Client: The target is a Knr4/Smi1-like domain-containing protein from Xenorhabdus, with this sequence: MTKTELIEYLHSAYPELTIDTNYIKGYSEEDILKLESLRDFKIQGQLREFLTYMGRCSGGLFGSQPLKFYPEIVNPKGKEIYQSECRKDLVEIEGEDILNQKPFFISIENEGIYDYFLLTDSDSPDLVYYIDNNYNTIVDTGLTFNKYLRSVVDSSRSYIYKVPTYQEGDLIKLYS

The starting minibinder is: MLELLREELREALENFDPEDREDGLRDLYFLAFKVIRRLAKKGEDEEEIEELYEFAEAIEEILEELEEEEEQ

Folding the sequences together gives this model.
């Protein structure tokens, strides 16, 4: 999917949402390779396209929640701590072998009960799962990453986001 | 872990306006409870669990104050 195609696909979930494509910015190839070297995940498929096209700034398609790709004013180290703690919870459910599939946590939903993730080095790197912390189970959403992202845009109809929508994130700085 | 979370809370309170803190404070609250749940399953570190509850309660009070200010 091209950058324009992805933007249109996501925006079609909420056409009235104001966006500014001039602010949409992603990571370079060098940035992506550096991010892979700093973290225990693999950037491929739909995740790679997303990070390349809009991983630094979505131009208003997304706010600071539920996704964990964009700046939160408060907690640069908290994102790394969050990944580590979520991986511990995943290991308790599935055992340590799941770490070979390089899980990467992408969002927090349902008041902190659902931790959404990708298995980035697996046979299905685009499929979205979540940990249900009430039942200590893993749920297959049946959604690809792009479909999940579109569902996030659709859900934003219910919220007024008070977030600087044009500030750039920097996953490399947060995880280094 | 608790020391790391306390440092992040201090930075949030010192460096950001109240309306800009909310999402980060919720993330710290969620992290605290994630650690509490894990320690409680093992039946270990009751003192750390108690301190994490106190940390989470402090955040909850801050979030309640933010909601009250917004309603005014």
């Amino acid at each position: 999917m091209t950058k324009t195609e992805l933007i249109e696909y996501l925006h079609s979930a909420y056409p009235e949402l104001t966006i500014d494509t001039n602010y949409i910015k992603g990571y370079s190839e060098e940035d992506i390779l550096k991010l892979e070297s700093l973290r225990d995940f693999k950037i491929q498929g739909q995740l790679r396209e997303f990070l390349t096209y809009m991983g630094r700034c979505s131009g208003g398609l997304f706010g600071s929640q539920p996704l964990k790709f964009y700046p939160e004013i408060v907690n640069p180290k908290g994102k790394e701590i969050y990944q580590s703690e979520c991986r511990k919870d995943l290991v308790e459910i599935e055992g340590e072998d799941i770490l070979n599939q390089k899980p990467f946590f992408i969002s927090i939903e349902n008041e902190g009960i659902y931790d959404y993730f990708l298995l980035t080095d697996s046979d299905s790197p685009d499929l979205v799962y979540y940990i249900d912390n009430n039942y200590n189970t893993i749920v297959d959403t049946g959604l690809t990453f792009n479909k999940y992202l579109r569902s996030v845009v659709d859900s934003s109809r219910s919220y007024i986001y008070k977030v600087p929508t044009y500030q750039e994130g920097d996953l490399i700085k947060l995880y280094s | 872990m608790l020391e790391l979370l306390r440092e992040e809370l201090r930075e949030a309170l010192e460096n950001f306006d109240p309306e800009d803190r909310e999402d980060g404070l919720r993330d710290l609250y969620f992290l605290a409870f994630k650690v509490i749940r894990r320690l409680a399953k093992k039946g270990e570190d009751e003192e750390e669990i108690e301190e994490l509850y106190e940390f989470a309660e402090a955040i909850e009070e801050i979030l309640e104050e933010l909601e009250e200010e917004e309603e005014q």

Consultant: All structures and binding changes here are computed, not measured, and reflect how a structure prediction model rates each variant's interface.

Client: What does D to L at position 23 of the binder do?

Consultant: It is predicted to impair binding. D23, in the second helix, hydrogen-bonds to the target's loop residues S64 and Q65. Leucine rests against S64 but cannot make those bonds, which probably explains the setback. The binder's R38 also loses its salt bridge to the target's E92. The starting design remains the parent sequence.

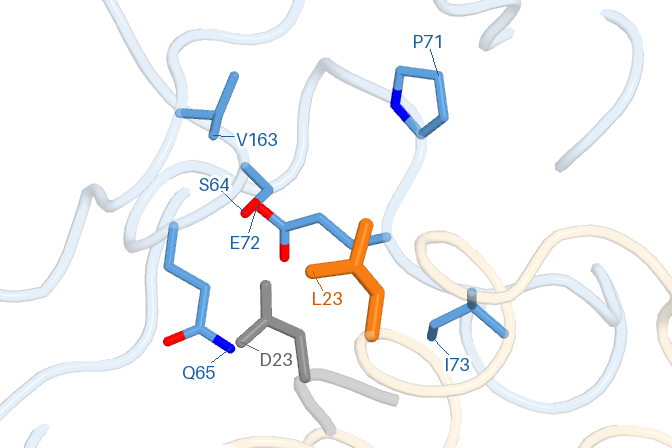
D to L at position 23 near the target's S64 and Q65, with the old side chain gray, the new one orange and target residues blue. Dashes in these pictures mark polar contacts in a single prediction; some don't hold up in repeat predictions, and the text doesn't count them.

Client: What about F to N at position 16, G to L at position 24 and R to P at position 38?

Consultant: Predicted affinity falls sharply, and the model cannot place the binder reliably. In the parent sequence, F16 in the binder's loop lies against the target's I73 and V74, while G24 only grazes V74. R38 forms salt bridges with the target's E85, D89 and E92. Proline removes that charge and tends to disrupt a helix, so it is a likely culprit, though the three swaps cannot be separated.

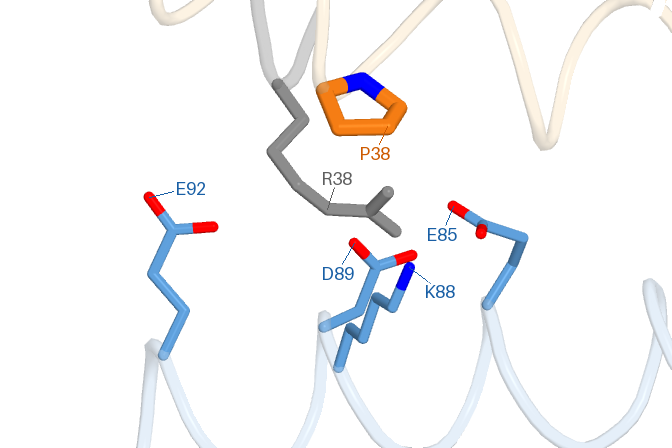
R to P at position 38, with the target's E85, K88, D89 and E92.

Client: And L to N at position 31?

Consultant: That variant comes out far behind in the prediction. L31, in the second helix, nestles against I81, Y82 and E85 on a target helix. With asparagine, no dependable binding arrangement emerges. As this is a single swap, it suggests the spot needs a nonpolar side chain and is a poor place to bury an amide.

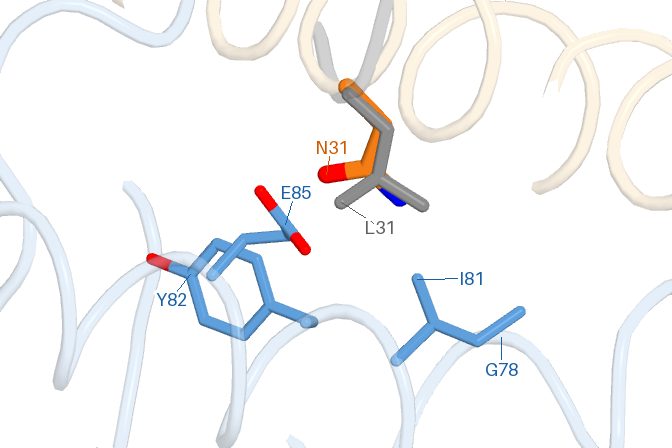
L to N at position 31, overlaid on the parent sequence's pose, with the target's G78, I81, Y82 and E85.

Client: Suppose the swaps are D to E at position 20, R to E at position 26 and K to Q at position 34.

Consultant: The predicted effect is strongly negative, and the docking becomes uncertain. All three sit in the second helix. D20 touches the target's I73 and R26 skims Q65, whereas K34 pairs with two target aspartates, D89 and D115. Neutral glutamine cannot replace those salt bridges, and the new E26 adds negative charge near an acidic surface. Either could contribute.

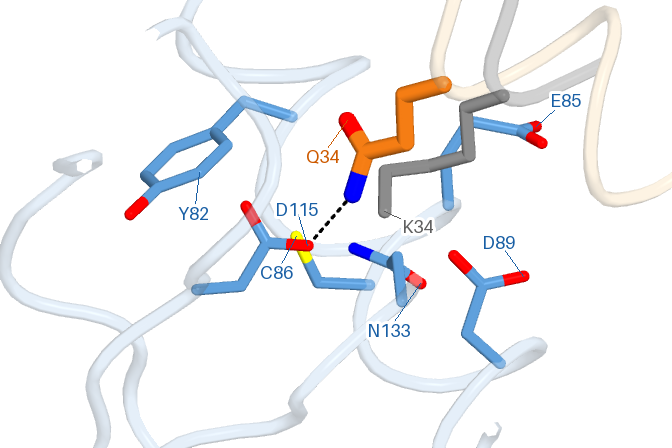
K to Q at position 34, with the target's Y82, E85, C86, D89 and D115.

Client: How about D to H at position 20 and D to V at position 27, again with K to Q at position 34?

Consultant: Predicted affinity drops steeply here too, with no trustworthy placement. Besides altering the contact with the target's I73, this variant removes the salt bridge from the binder's D27 to the target's K68. The swap shared with the previous variant points toward K34 as important, but does not isolate it.

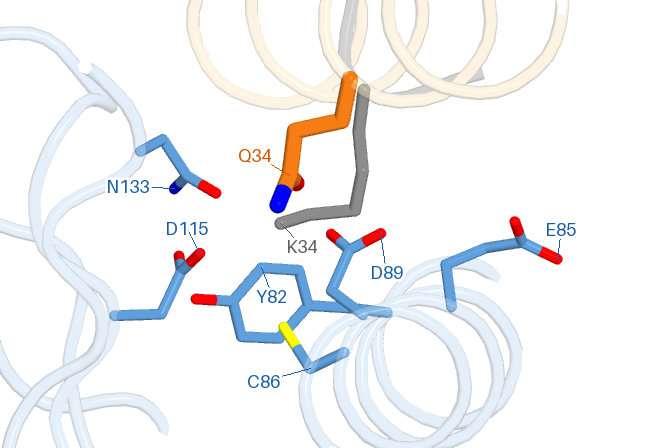
K to Q at position 34, superimposed on the parent sequence's pose, near the target's E85, D89 and D115.

Client: What happens with L to M at position 4, D to N at position 23 and F to Y at position 30?

Consultant: Predicted binding is essentially unchanged, so the parent sequence stays. M4, in the first helix, leans more fully on the target's I81 than leucine does. N23 keeps the hydrogen bond to S64 but loses the one to Q65. Y30 covers the target's I108, E111 and G112 just as phenylalanine does. Small gains and losses may cancel.

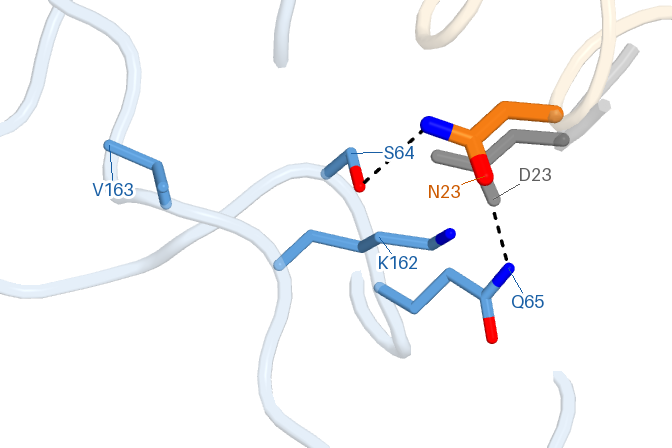
D to N at position 23, with the target's S64, Q65, K162 and V163.

Client: And F to I at position 30 alone?

Consultant: Predicted affinity rises, and this variant becomes the parent sequence. In the second helix, I30 keeps the contacts with the target's E111 and G112 but gives up I108. A compact nonpolar side chain may fit more easily than a ring, though the contacts themselves don't explain the gain.

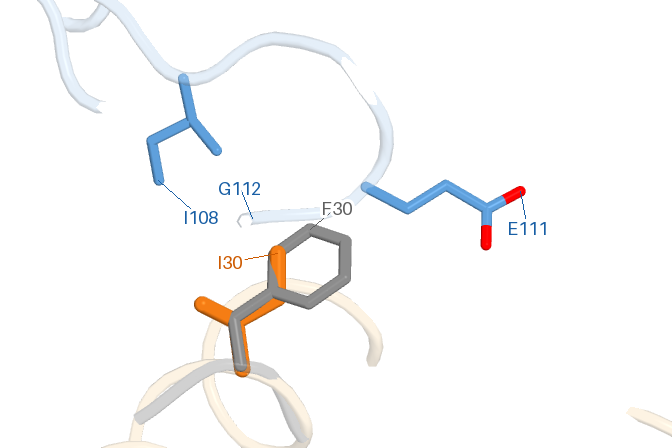
F to I at position 30, with the target's I108, E111 and G112.

Client: What of F to M at position 16, E to L at position 19 and L to A at position 28?

Consultant: The variant comes out behind in the prediction. M16 retains the target's V74 but loses I73. In the second helix, position 19 loses a backbone hydrogen bond to the target's K162, and position 28 a faint contact with N75. The binder's D23 also lets go of S64 and Q65, and I30 of G112. The cost may be spread across these losses.

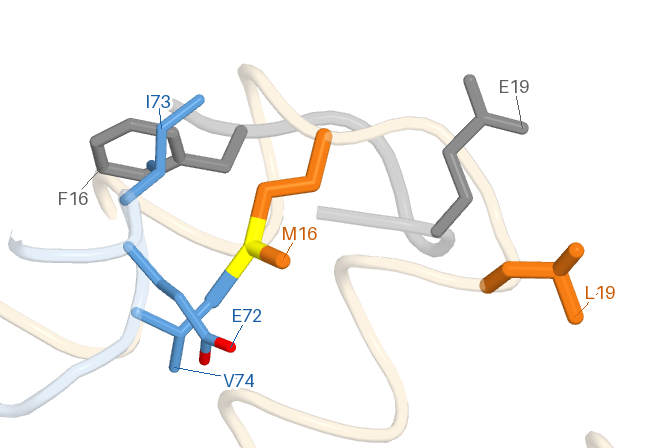
F to M at position 16 and E to L at position 19, with the target's E72, I73 and V74.

Client: Take D to E at position 23, G to T at position 24 and R to H at position 38.

Consultant: These are predicted to impair binding severely, leaving the binder without a convincing placement. Histidine is shorter than arginine and mostly uncharged, so it is unlikely to sustain R38's salt bridges to the target's acidic helix. Glutamate could also overshoot S64 and Q65, and threonine adds bulk where G24 has no stable contact. No one swap can be blamed.

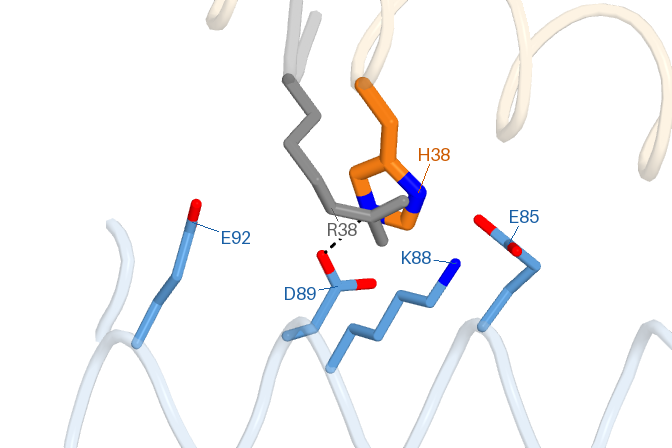
R to H at position 38, beside the target's E85, K88, D89 and E92.

Client: What does E to H at position 19 do by itself?

Consultant: The predicted effect is neutral, and the swap is not kept. The backbone hydrogen bond to the target's K162 disappears, while the binder's E11 gains a hydrogen bond to N75 and its R21 meets I73. The K162 bond therefore looks replaceable.

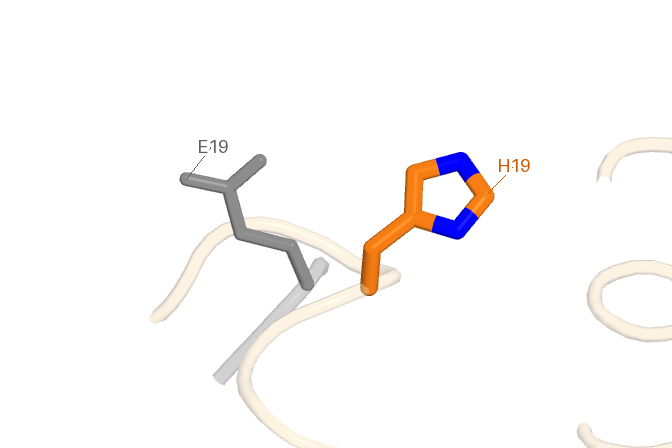
E to H at position 19, with no target residue near enough to draw.

Client: What about D to V at position 20, D to T at position 27 and V to R at position 35?

Consultant: Together they are predicted to improve binding, and all three enter the parent sequence. Along the second helix, V20, like the aspartate, only brushes the target. T27 trades the salt bridge to the target's K68 for a hydrogen bond. R35 turns a faint contact with the target's E85 into a salt bridge, despite the like-charged K88 nearby, while the binder's L31 slips off E85. Shedding two acids and adding a base plausibly suits this acidic surface, but the credit is shared.

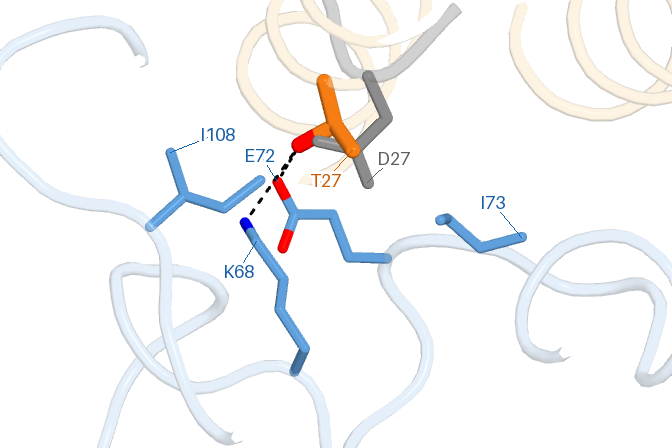
D to T at position 27, with the target's K68, E72, I73 and I108.

Client: And L to M at position 5?

Consultant: It comes out level in the prediction, so it is not adopted. In the first helix, L5 has no lasting target contact, and methionine only just reaches the target's I81. The binder's V20 also settles against P71, but apparently neither contact adds much.

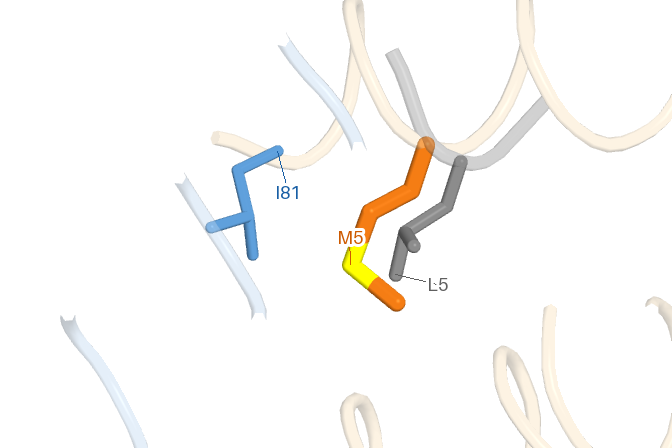
L to M at position 5, near the target's I81.

Client: What if L to M at position 5 comes with E to Y at position 8 and G to S at position 24?

Consultant: The predicted effect is positive, and this is the new parent sequence. The binder shifts its pose. E8 touches the target's N75 and bonds to its backbone, whereas Y8 spreads across N75, K77, G78 and I81. M5 now lies on I81 and E85, and S24, like glycine, makes only light contact.

More of the binder's first helix engages too: L4 meets the target's E80, E7 meets K77, and E11 forms a salt bridge with K77. The binder's R38 and K41 lose their bridges to E92. Since M5 alone makes no difference, the broad tyrosine ring is an appealing explanation, though it is not isolated.

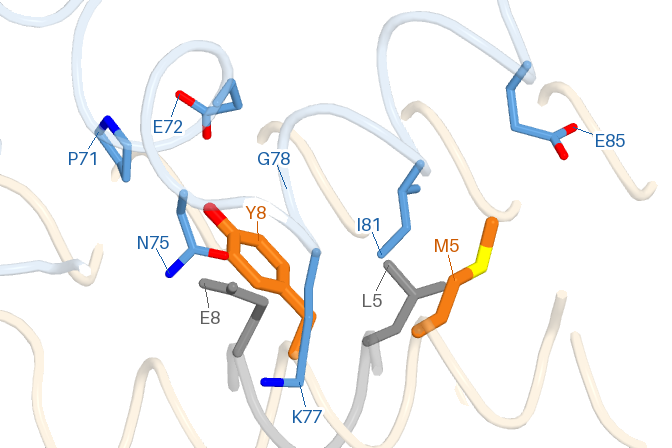
E to Y at position 8 and L to M at position 5, with the target's N75, K77, G78, I81 and E85.

Client: How do Y to L at position 8, E to Q at position 11 and T to R at position 27 fare?

Consultant: They come out well behind in the prediction. The pose moves, and L8 touches only the target's V74 and G78. Q11 loses the K77 salt bridge and the N75 hydrogen bond. R27 bonds to the backbone of the target's S64 and L67, but brings a positive charge close to K68. The binder's L4 and M5 also lose contacts, so a loosened first helix and charge repulsion may both matter.

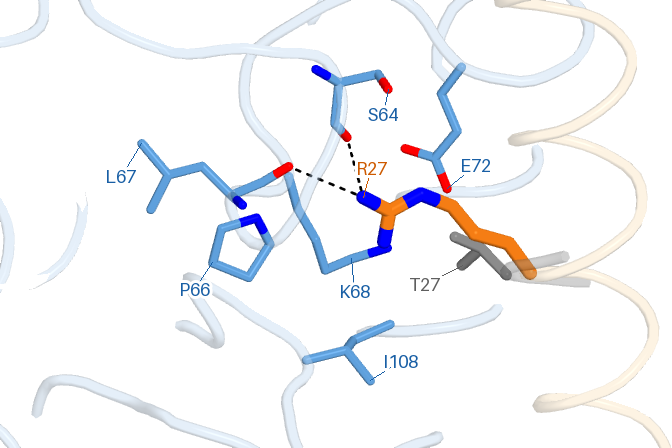
T to R at position 27, with the target's S64, L67, K68 and E72.

Client: And M to F at position 1, E to S at position 7 and R to E at position 37?

Consultant: Predicted affinity falls a long way. At the binder's tip, F1 keeps methionine's contacts with the target's I81 and E85. S7 no longer reaches K77, the binder's E11 loses its bridge to K77, and L4 and M5 each lose a contact. Position 37, in the second helix, has no stable contact either way, though glutamate may be unwelcome near an acidic target. Gains elsewhere, including R38's bridge to E92, apparently don't compensate.

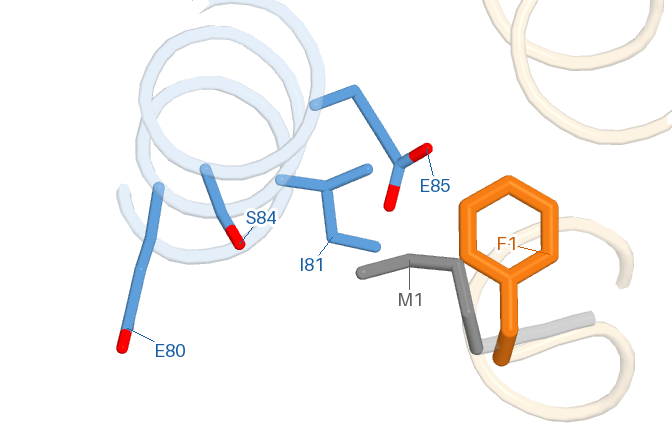
M to F at position 1, with the target's E80, I81, S84 and E85.

Client: What about E to H at position 7, Y to K at position 8 and E to Y at position 19?

Consultant: The predicted effect is heavily negative. The binder repositions, H7 and K8 both lose hold of the target, and L4 and M5 give up contacts. Y19 gains firmer contact with the target's V163. Losing the ring at position 8 and making the first helix more positive opposite the target's K77 plausibly outweighs that.

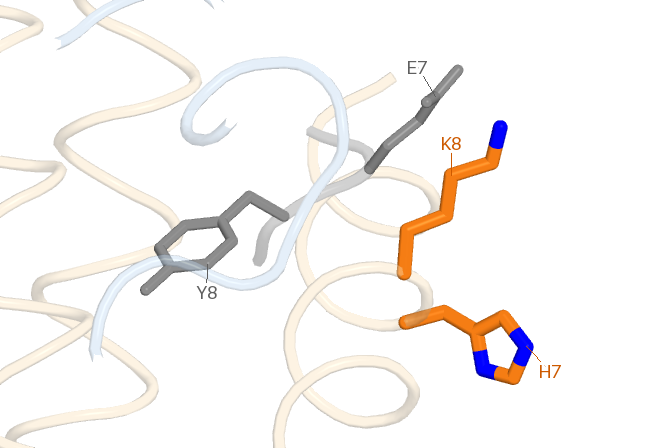
Y to K at position 8 and E to H at position 7, with the parent sequence overlaid on the new pose and no target residue near enough to draw.

Client: Which design is best overall?

Consultant: The parent sequence carrying M5, Y8, V20, S24, T27, I30 and R35. It comes out far ahead of the start in the prediction, with a confidently modelled interface: MLELMREYLREALENFDPEVREDSLRTLYILAFKRIRRLAKKGEDEEEIEELYEFAEAIEEILEELEEEEEQ

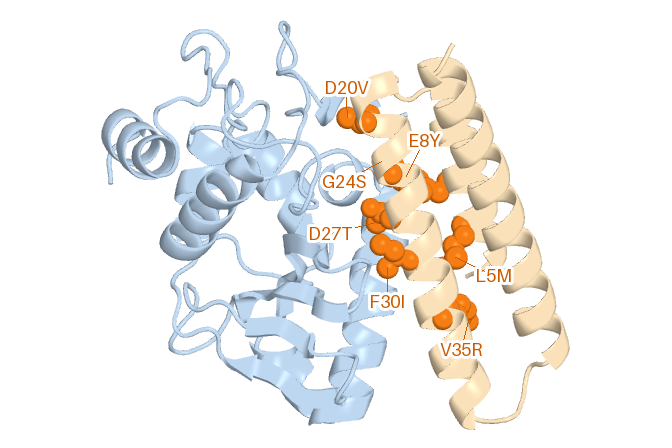
The final complex, with the target pale blue, the binder pale orange and side chains that differ from the start as orange spheres.

Client: So what does this target want from a binder?

Consultant: The predictions favor nonpolar cover around the target's I81 and Y82, from the binder's L31, supported by M1, L4, M5, L28 and an aromatic Y8. They favor long, positive side chains at binder positions 34, 35 and 38, facing the target's E85, D89 and D115, and glutamates at 7 and 11 beside its K77. Short hydrogen-bonding residues suit position 23, at the target's S64 and Q65, and position 27, at K68. At position 30, isoleucine is preferred to a ring.

They argue against asparagine at 31 and leucine at 23. On evidence from combined swaps only, they also discourage removing the charge at 34 or 38, replacing Y8 with leucine or lysine, stripping the acids near the target's K77, and putting arginine beside its K68.